Q: The target is a helix-turn-helix domain-containing protein from Bacillota.

Target sequence: MSYFGTIYADTELPSRAKAVYMYLRDRSDAEGKCWPGIKTIASDMKLSRSTVKRALHDLEQHGYLKKASRHRPNGSSTSNLYTVK

Starting nanobody, numbered sequentially along the chain: QVQLQESGGGLVQPGGSLRLSCAASGRFSSTVDYSWFRQAPGKEREFVAVAFHIGSMKFYADSVQGRFTVSRDDAKNTVYLQMNSLKPEDTAVYYCAIEDDVGPTHTVLYWGQGTQVTVSA

A model of the two together, with the target as the first chain:
Amino acid sequence: MSYFGTIYADTELPSRAKAVYMYLRDRSDAEGKCWPGIKTIASDMKLSRSTVKRALHDLEQHGYLKKASRHRPNGSSTSNLYTVK
Amino acid sequence: QVQLQESGGGLVQPGGSLRLSCAASGRFSSTVDYSWFRQAPGKEREFVAVAFHIGSMKFYADSVQGRFTVSRDDAKNTVYLQMNSLKPEDTAVYYCAIEDDVGPTHTVLYWGQGTQVTVSA
Repeated sequence: MSYFGTIYADTELPSRAKAVYMYLRDRSDAEGKCWPGIKTIASDMKLSRSTVKRALHDLEQHGYLKKASRHRPNGSSTSNLYTVK
Repeated sequence: QVQLQESGGGLVQPGGSLRLSCAASGRFSSTVDYSWFRQAPGKEREFVAVAFHIGSMKFYADSVQGRFTVSRDDAKNTVYLQMNSLKPEDTAVYYCAIEDDVGPTHTVLYWGQGTQVTVSA
């Protein structure tokens, strides 16, 4: 049985996802929000961008993360807003 | 088939230090993560520290940040927890754990038997 309410021992979540979660938590403000881009996460953690994308997807699917797209005033995209749960 | 042998627990005065070790044996993958958890009487088991395989990343619970250091020696399949500036609140049974990837989206968590750490005047 996994420990509900704690990601640290959740066996339904792969190691890549747990590591990215902890990275985001350390970068989050008091409301749990952070804005690192995929390239920044990948560079800081020494992971491929595809691994980071998979980890973020795993976290979102399991309820540990909420993602929202952000756009500049001209409509172009920028990094996503993440809310760590 | 994974066995974990913890050592280094004991009785120490507040402000003191202890170093825990945990040697892993048996069959597991080369991509394992080592972690430490603790459980005080009447409390739920809580996360203390993790040494991930990926990126050599280390993370700590807020309550131990700056006082505890996790390290791993992959050649010896051993994880260590250096505990400095110990407080009575650190009194607990400390467990080491290995998290091994066994499927595309799953892991298996193997637990040691635990070692008692008591911080008392």

A: Every structure and change in binding here is computed, not measured.

Q: Is the variant with Thr107 to Ser, in the binder's CDR3, predicted to bind better than the starting design?

A: No, it is predicted to bind worse. Thr107 makes a backbone hydrogen bond with target Thr11 and rests against Pro14. Serine lacks threonine's methyl group, but the variant cannot be placed reliably, so the cause is unclear.

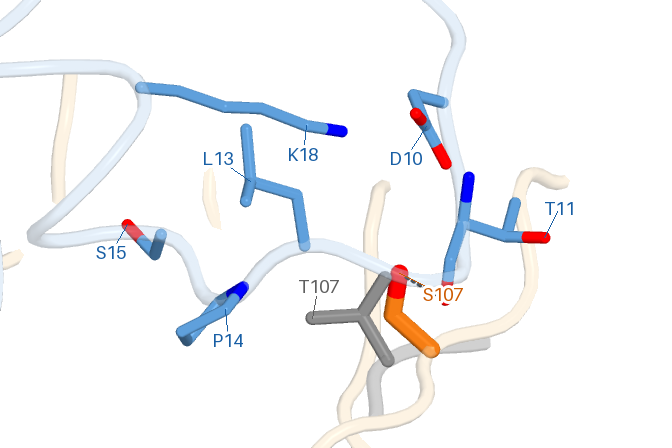
Thr107 to Ser near target Thr11 and Pro14, with the old side chain gray, the new one orange and target residues blue. Each close-up shows one of several predicted models, with close polar atoms joined by dashes; the description keeps to bonds found in a majority of the models.

Q: Does Phe52 to Asp, in CDR2, reduce predicted affinity?

A: Yes, sharply. The ring lies against Lys18, Ala19 and Met22 on a target helix, and the variant has no dependable pose. Even with a lysine nearby, a short, charged side chain probably cannot replace that broad nonpolar contact.

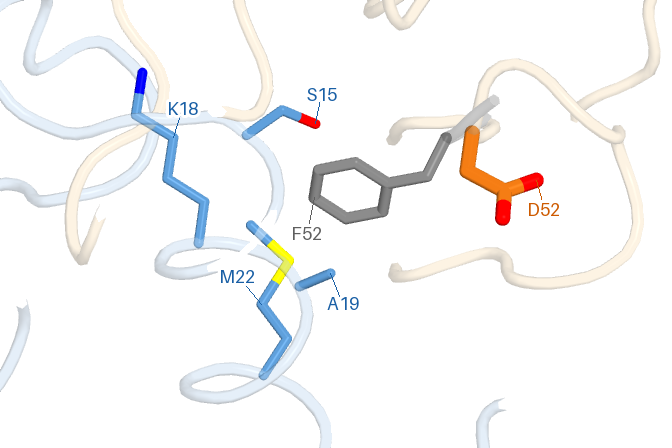
Phe52 to Asp, laid onto the earlier pose, near target Lys18, Ala19 and Met22.

Q: Does Phe59 to Tyr, in CDR2, improve modelled recognition of the target?

A: No, it worsens greatly. Phe59 fits against target Met22, Tyr23 and Asp26. Tyrosine adds only a hydroxyl, yet its placement is uncertain, which suggests a site with little tolerance for added length or polarity.

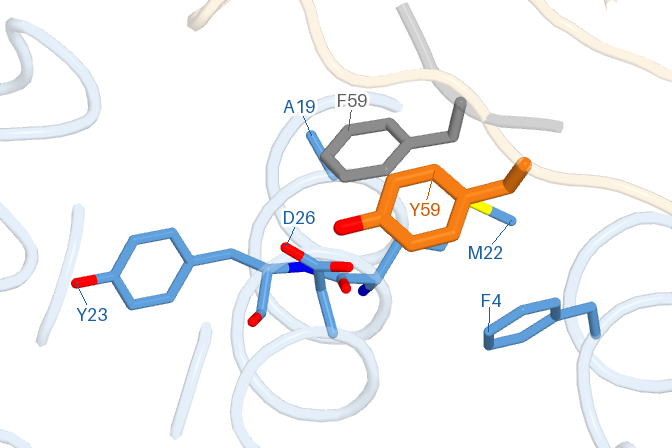
Phe59 to Tyr near target Met22, Tyr23 and Asp26.

Q: Is Phe59 to Glu, with Thr105 to Ser in CDR3, expected to give a better binder?

A: No, a much poorer one, without a reliable pose. Glutamate would remove the ring and bring negative charge near target Asp26. Thr105 only grazes the target loop from Thr11 to Pro14, so position 59 is the likelier cause, though it is not isolated here.

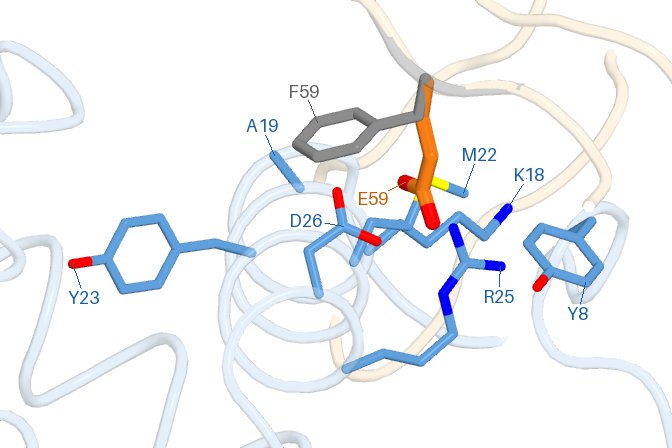
Phe59 to Glu, laid onto the earlier pose, near target Met22, Tyr23 and Asp26.

Q: Does Thr107 to His lower computed affinity?

A: Yes, it falls, and the binding arrangement becomes uncertain. The backbone bond to target Thr11 holds this position close to the loop, where a ring may be hard to accommodate. The starting design remains the working design.

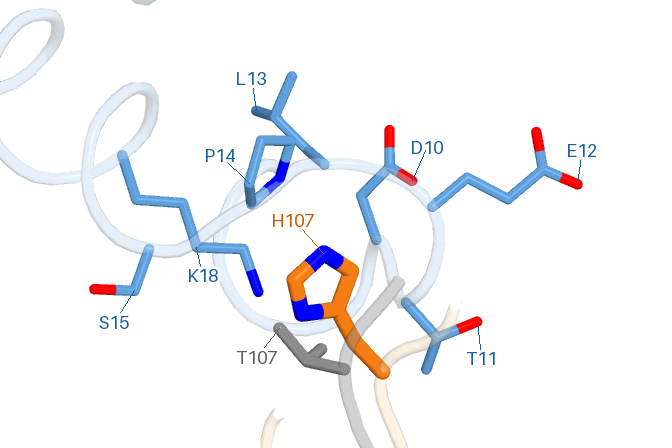
Thr107 to His near target Thr11 and Pro14.

Q: Do Glu99 to Leu and Leu109 to Ile, both in CDR3, improve predicted recognition?

A: Yes, it improves, and this becomes the working design. Glu99 forms a salt bridge with target Lys18; leucine gives that up and nestles against Tyr8, Ser15 and Lys18. Position 109 shifts from target Ala9 to Tyr8. Binder Ser35 now touches and hydrogen bonds to Tyr8, while framework Phe47 trades Tyr8 for target Phe4. Enclosing the tyrosine may be worth more than the salt bridge, but neither substitution can be credited alone.

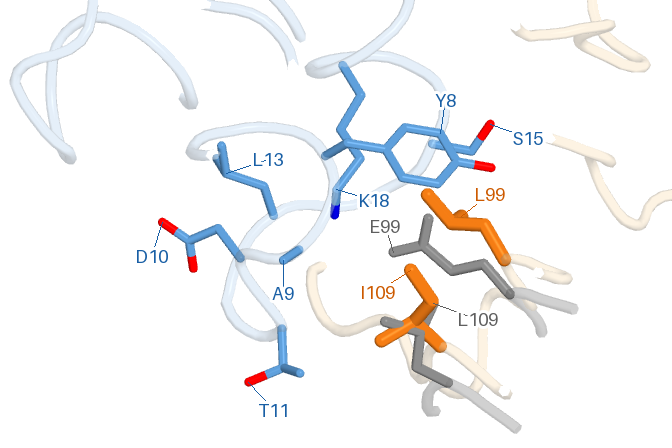
Glu99 to Leu and Leu109 to Ile near target Tyr8, Ala9, Ser15 and Lys18.

Q: Is the Leu99 to Ile variant predicted to bind better than the working design?

A: No, they are about on par, and leucine stays. Isoleucine keeps the contacts with target Tyr8 and Lys18 but loses Ser15. Either aliphatic shape seems to serve.

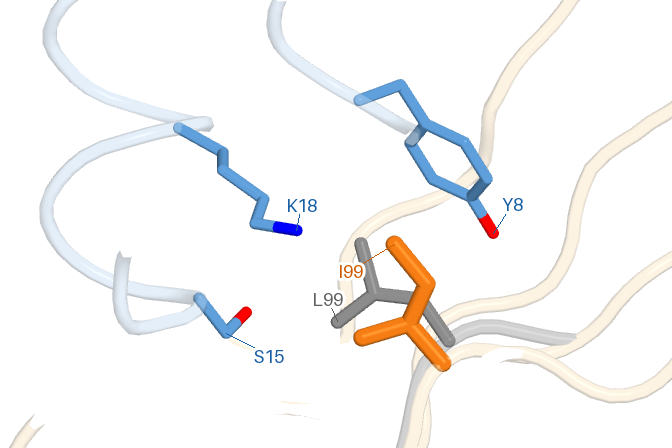
Leu99 to Ile near target Tyr8, Ser15 and Lys18.

Q: Do Phe52 to Met, Thr105 to His and Thr107 to Arg together reduce expected affinity?

A: Yes, greatly, and no trustworthy pose emerges. In the working design, Phe52 also reaches target Tyr8, while Thr107 adds hydrogen bonds to Lys18 and the backbone of Asp10 and Leu13. Methionine lacks the flat ring, and arginine could disrupt those bonds. Thr105 makes only glancing contact, but the three effects cannot be separated.

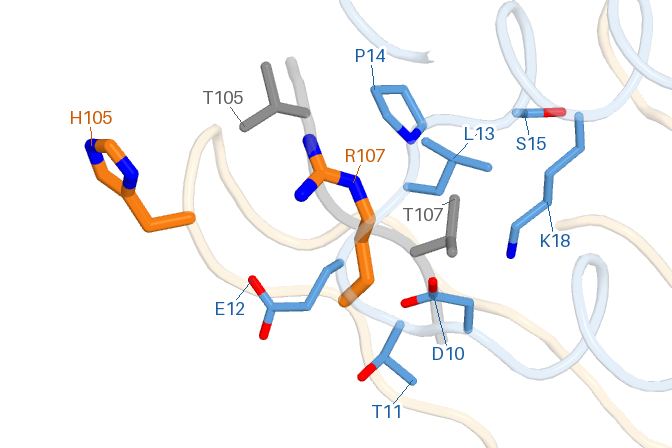
Thr107 to Arg and Thr105 to His near target Asp10 through Ser15 and Lys18.

Q: Does Gly55 to Lys in CDR2, with Leu99 to Phe, improve modelled recognition?

A: No, it is far worse, with no reliable placement. Gly55 skims target Met45 and Lys46, so lysine would put like charges close together. Phenylalanine may be too bulky for leucine's space between target Tyr8 and Lys18. Either could be responsible.

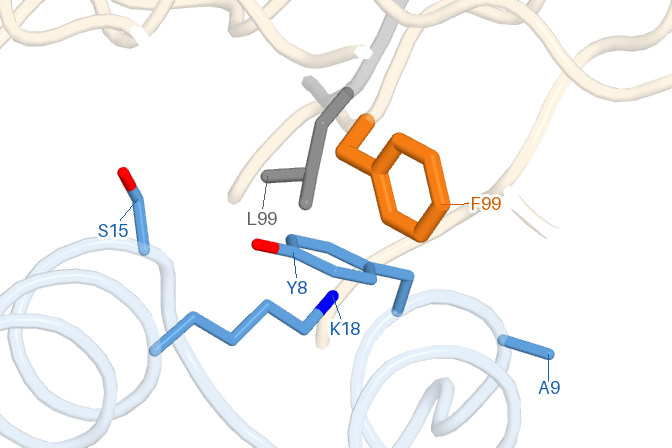
Leu99 to Phe near target Tyr8, Ser15 and Lys18.

Q: Do Ile54 to Asn in CDR2 and Asp101 to Arg in CDR3 make a better binder in the predictions?

A: No, a far poorer one, whose pose is uncertain. Ile54 sits against target Ser15, Arg16 and Leu47, and Asp101 hydrogen bonds to the Ser15 backbone. The pair plausibly sacrifices both nonpolar contact and that bond, while adding positive charge near target Arg16.

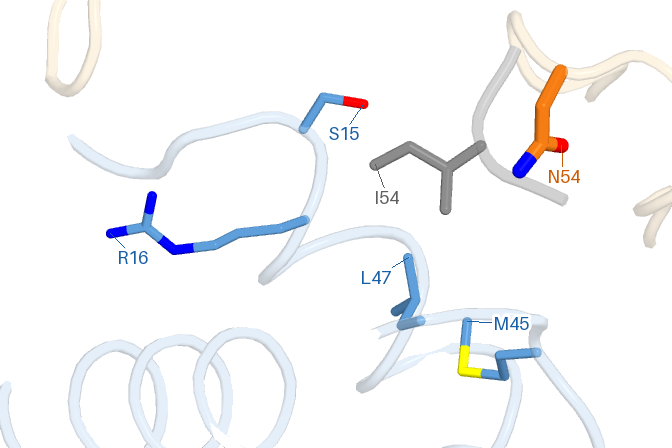
Ile54 to Asn, laid onto the earlier pose, near target Ser15, Arg16, Met45 and Leu47.

Q: Does Val50 to Glu in CDR2, with Ala97 to Val in CDR3, weaken predicted affinity?

A: Yes, severely, and the variant cannot be positioned with confidence. Val50 lies against target Tyr8 and Met22, where burying a charge would probably be costly. Ala97 just brushes Tyr8, and valine might crowd it.

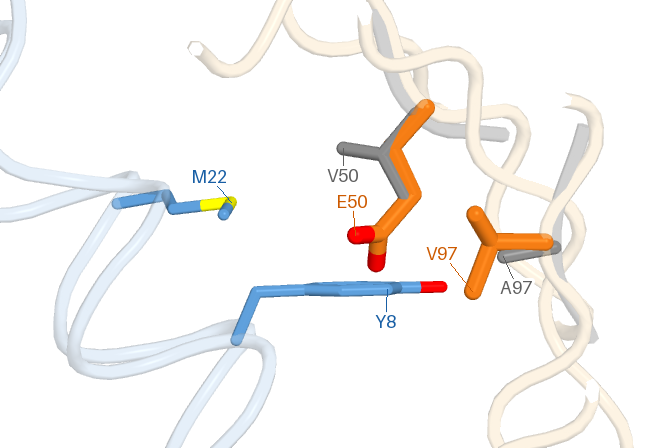
Val50 to Glu and Ala97 to Val, laid onto the earlier pose, near target Tyr8 and Met22.

Q: Do His106 to Ser, Thr107 to Ser and Ile109 to Arg improve computed recognition?

A: No, it worsens greatly, leaving no dependable pose. All three CDR3 residues touch the target: His106 at Glu12, Thr107 along the same loop, and Ile109 at Tyr8. The serines offer less surface and arginine brings charge beside the tyrosine, but their individual costs are unknown.

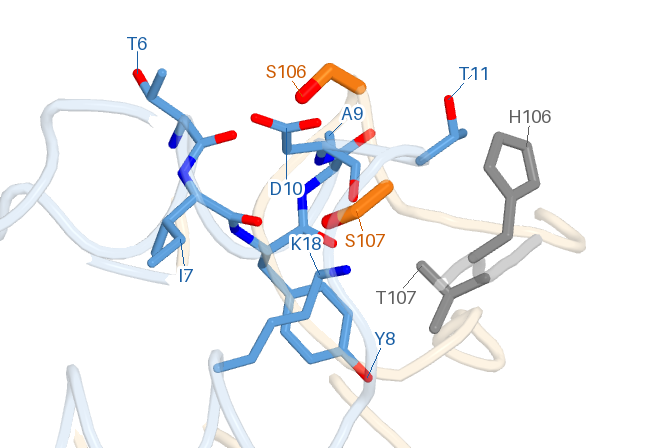
Thr107 to Ser and His106 to Ser, laid onto the earlier pose, near target Thr6 through Thr11 and Lys18.

Q: Is a variant with Gly55 to Ala, Lys58 to Thr and Thr107 to Ser predicted to bind better?

A: Yes, and it becomes the working design. Alanine turns glycine's faint contact with target Met45 and Lys46 into real packing. Position 58, in CDR2, has no lasting target contact before or after. Ser107 keeps the hydrogen bonds to target Thr11, Leu13 and Lys18 but loses Asp10 and Pro14, and binder Asp101 now leans on Pro14. Thr107 to Ser alone hurts the starting design, so the gain may come from its companions or the changed surroundings.

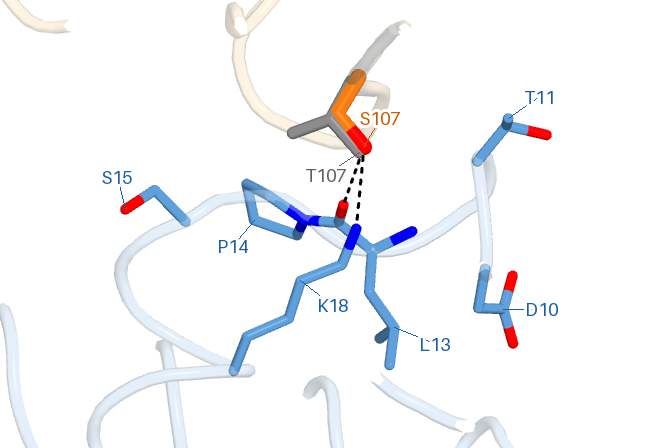
Thr107 to Ser near target Asp10, Thr11, Leu13, Pro14 and Lys18.

Q: Does Val108 to Ile, in CDR3, reduce modelled affinity?

A: No, it increases, and the substitution joins the working design. Neither side chain touches the target consistently. Elsewhere, binder Phe47 gains contact with target Gly5, Phe52 with Tyr8, and Phe59 with Phe4. The effect appears indirect, and the contacts do not show how it arises.

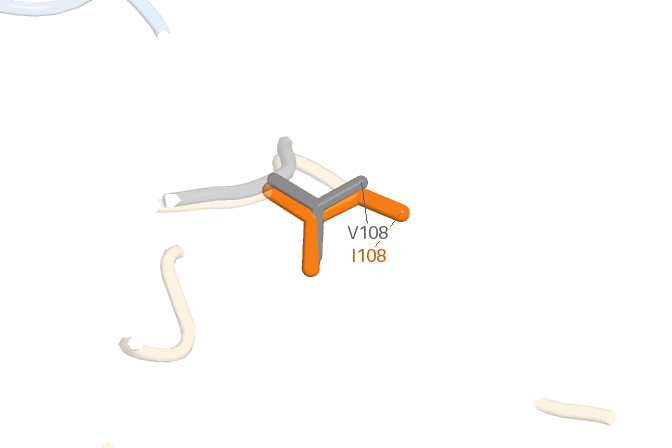
Val108 to Ile, with no target residue close enough to be drawn.

Q: Does Phe59 to Leu improve expected recognition?

A: No, it worsens greatly. Phenylalanine spans target Phe4, Met22, Tyr23 and Asp26, whereas leucine reaches only Met22. Binder Phe47 also loses Met22, Ala55 loses Met45, and Ile109 loses Ala9. Taken with tyrosine and glutamate, this suggests the site needs phenylalanine's shape as well as its nonpolar character.

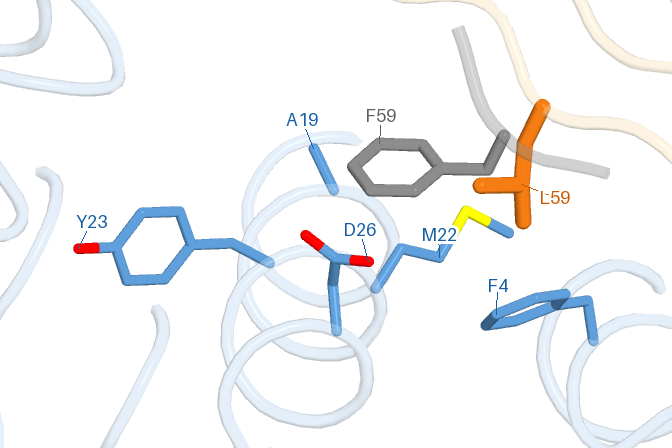
Phe59 to Leu near target Phe4, Met22, Tyr23 and Asp26.

Q: Is His53 to Ile in CDR2, with Asp101 to Glu, predicted to give a better binder?

A: No, a much poorer one. Position 53 loses its light touch on target Ser15, while Glu101 keeps aspartate's contacts with Pro14 and Ser15, including the hydrogen bond. Binder Ser107 gains a bond to the target's Asp10 backbone, but Phe47 loses Gly5, Ala55 loses Met45, and Phe59 loses Phe4. The small local changes hardly explain the drop, so the binder may sit differently overall.

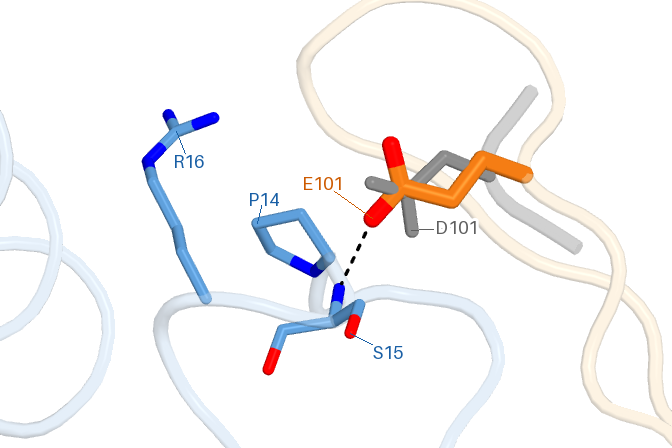
Asp101 to Glu near target Pro14, Ser15 and Arg16.

Q: Which design comes out best?

A: The one carrying Gly55 to Ala, Lys58 to Thr, Glu99 to Leu, Thr107 to Ser, Val108 to Ile and Leu109 to Ile. It is predicted to bind far better than the start, with a confidently modelled interface.

Its sequence: QVQLQESGGGLVQPGGSLRLSCAASGRFSSTVDYSWFRQAPGKEREFVAVAFHIASMTFYADSVQGRFTVSRDDAKNTVYLQMNSLKPEDTAVYYCAILDDVGPTHSIIYWGQGTQVTVSA

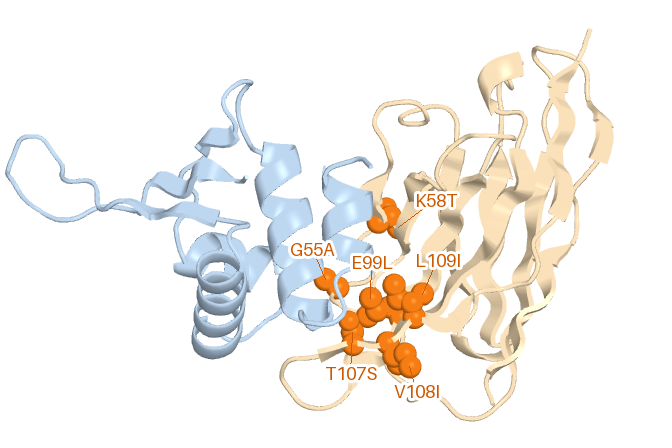
The final complex, with the target pale blue, the binder pale orange and side chains that differ from the start as orange spheres.

Q: What does this target want from a binder?

A: The predictions favor nonpolar cover over target Tyr8 and Met22. That means phenylalanine at binder positions 52 and 59, supported by Phe37, Phe47, Val50 and Ile109, with leucine or isoleucine at 99. Ile54 and Ala55 extend the packing to target Met45 through Leu47, and isoleucine at 108 seems to help indirectly.

Short polar side chains supply hydrogen bonds: binder Ser35 to target Tyr8, Asp33 and Asp101 to Ser15, and serine or threonine at 107 to the Thr11 loop and Lys18.

The predictions disfavor tyrosine or leucine at 59, aspartate at 52 and histidine at 107. Charge at 50, 55, 59 or 109, arginine at 101 or 107, and a ring at 99 also look risky, though that evidence comes only from combined substitutions.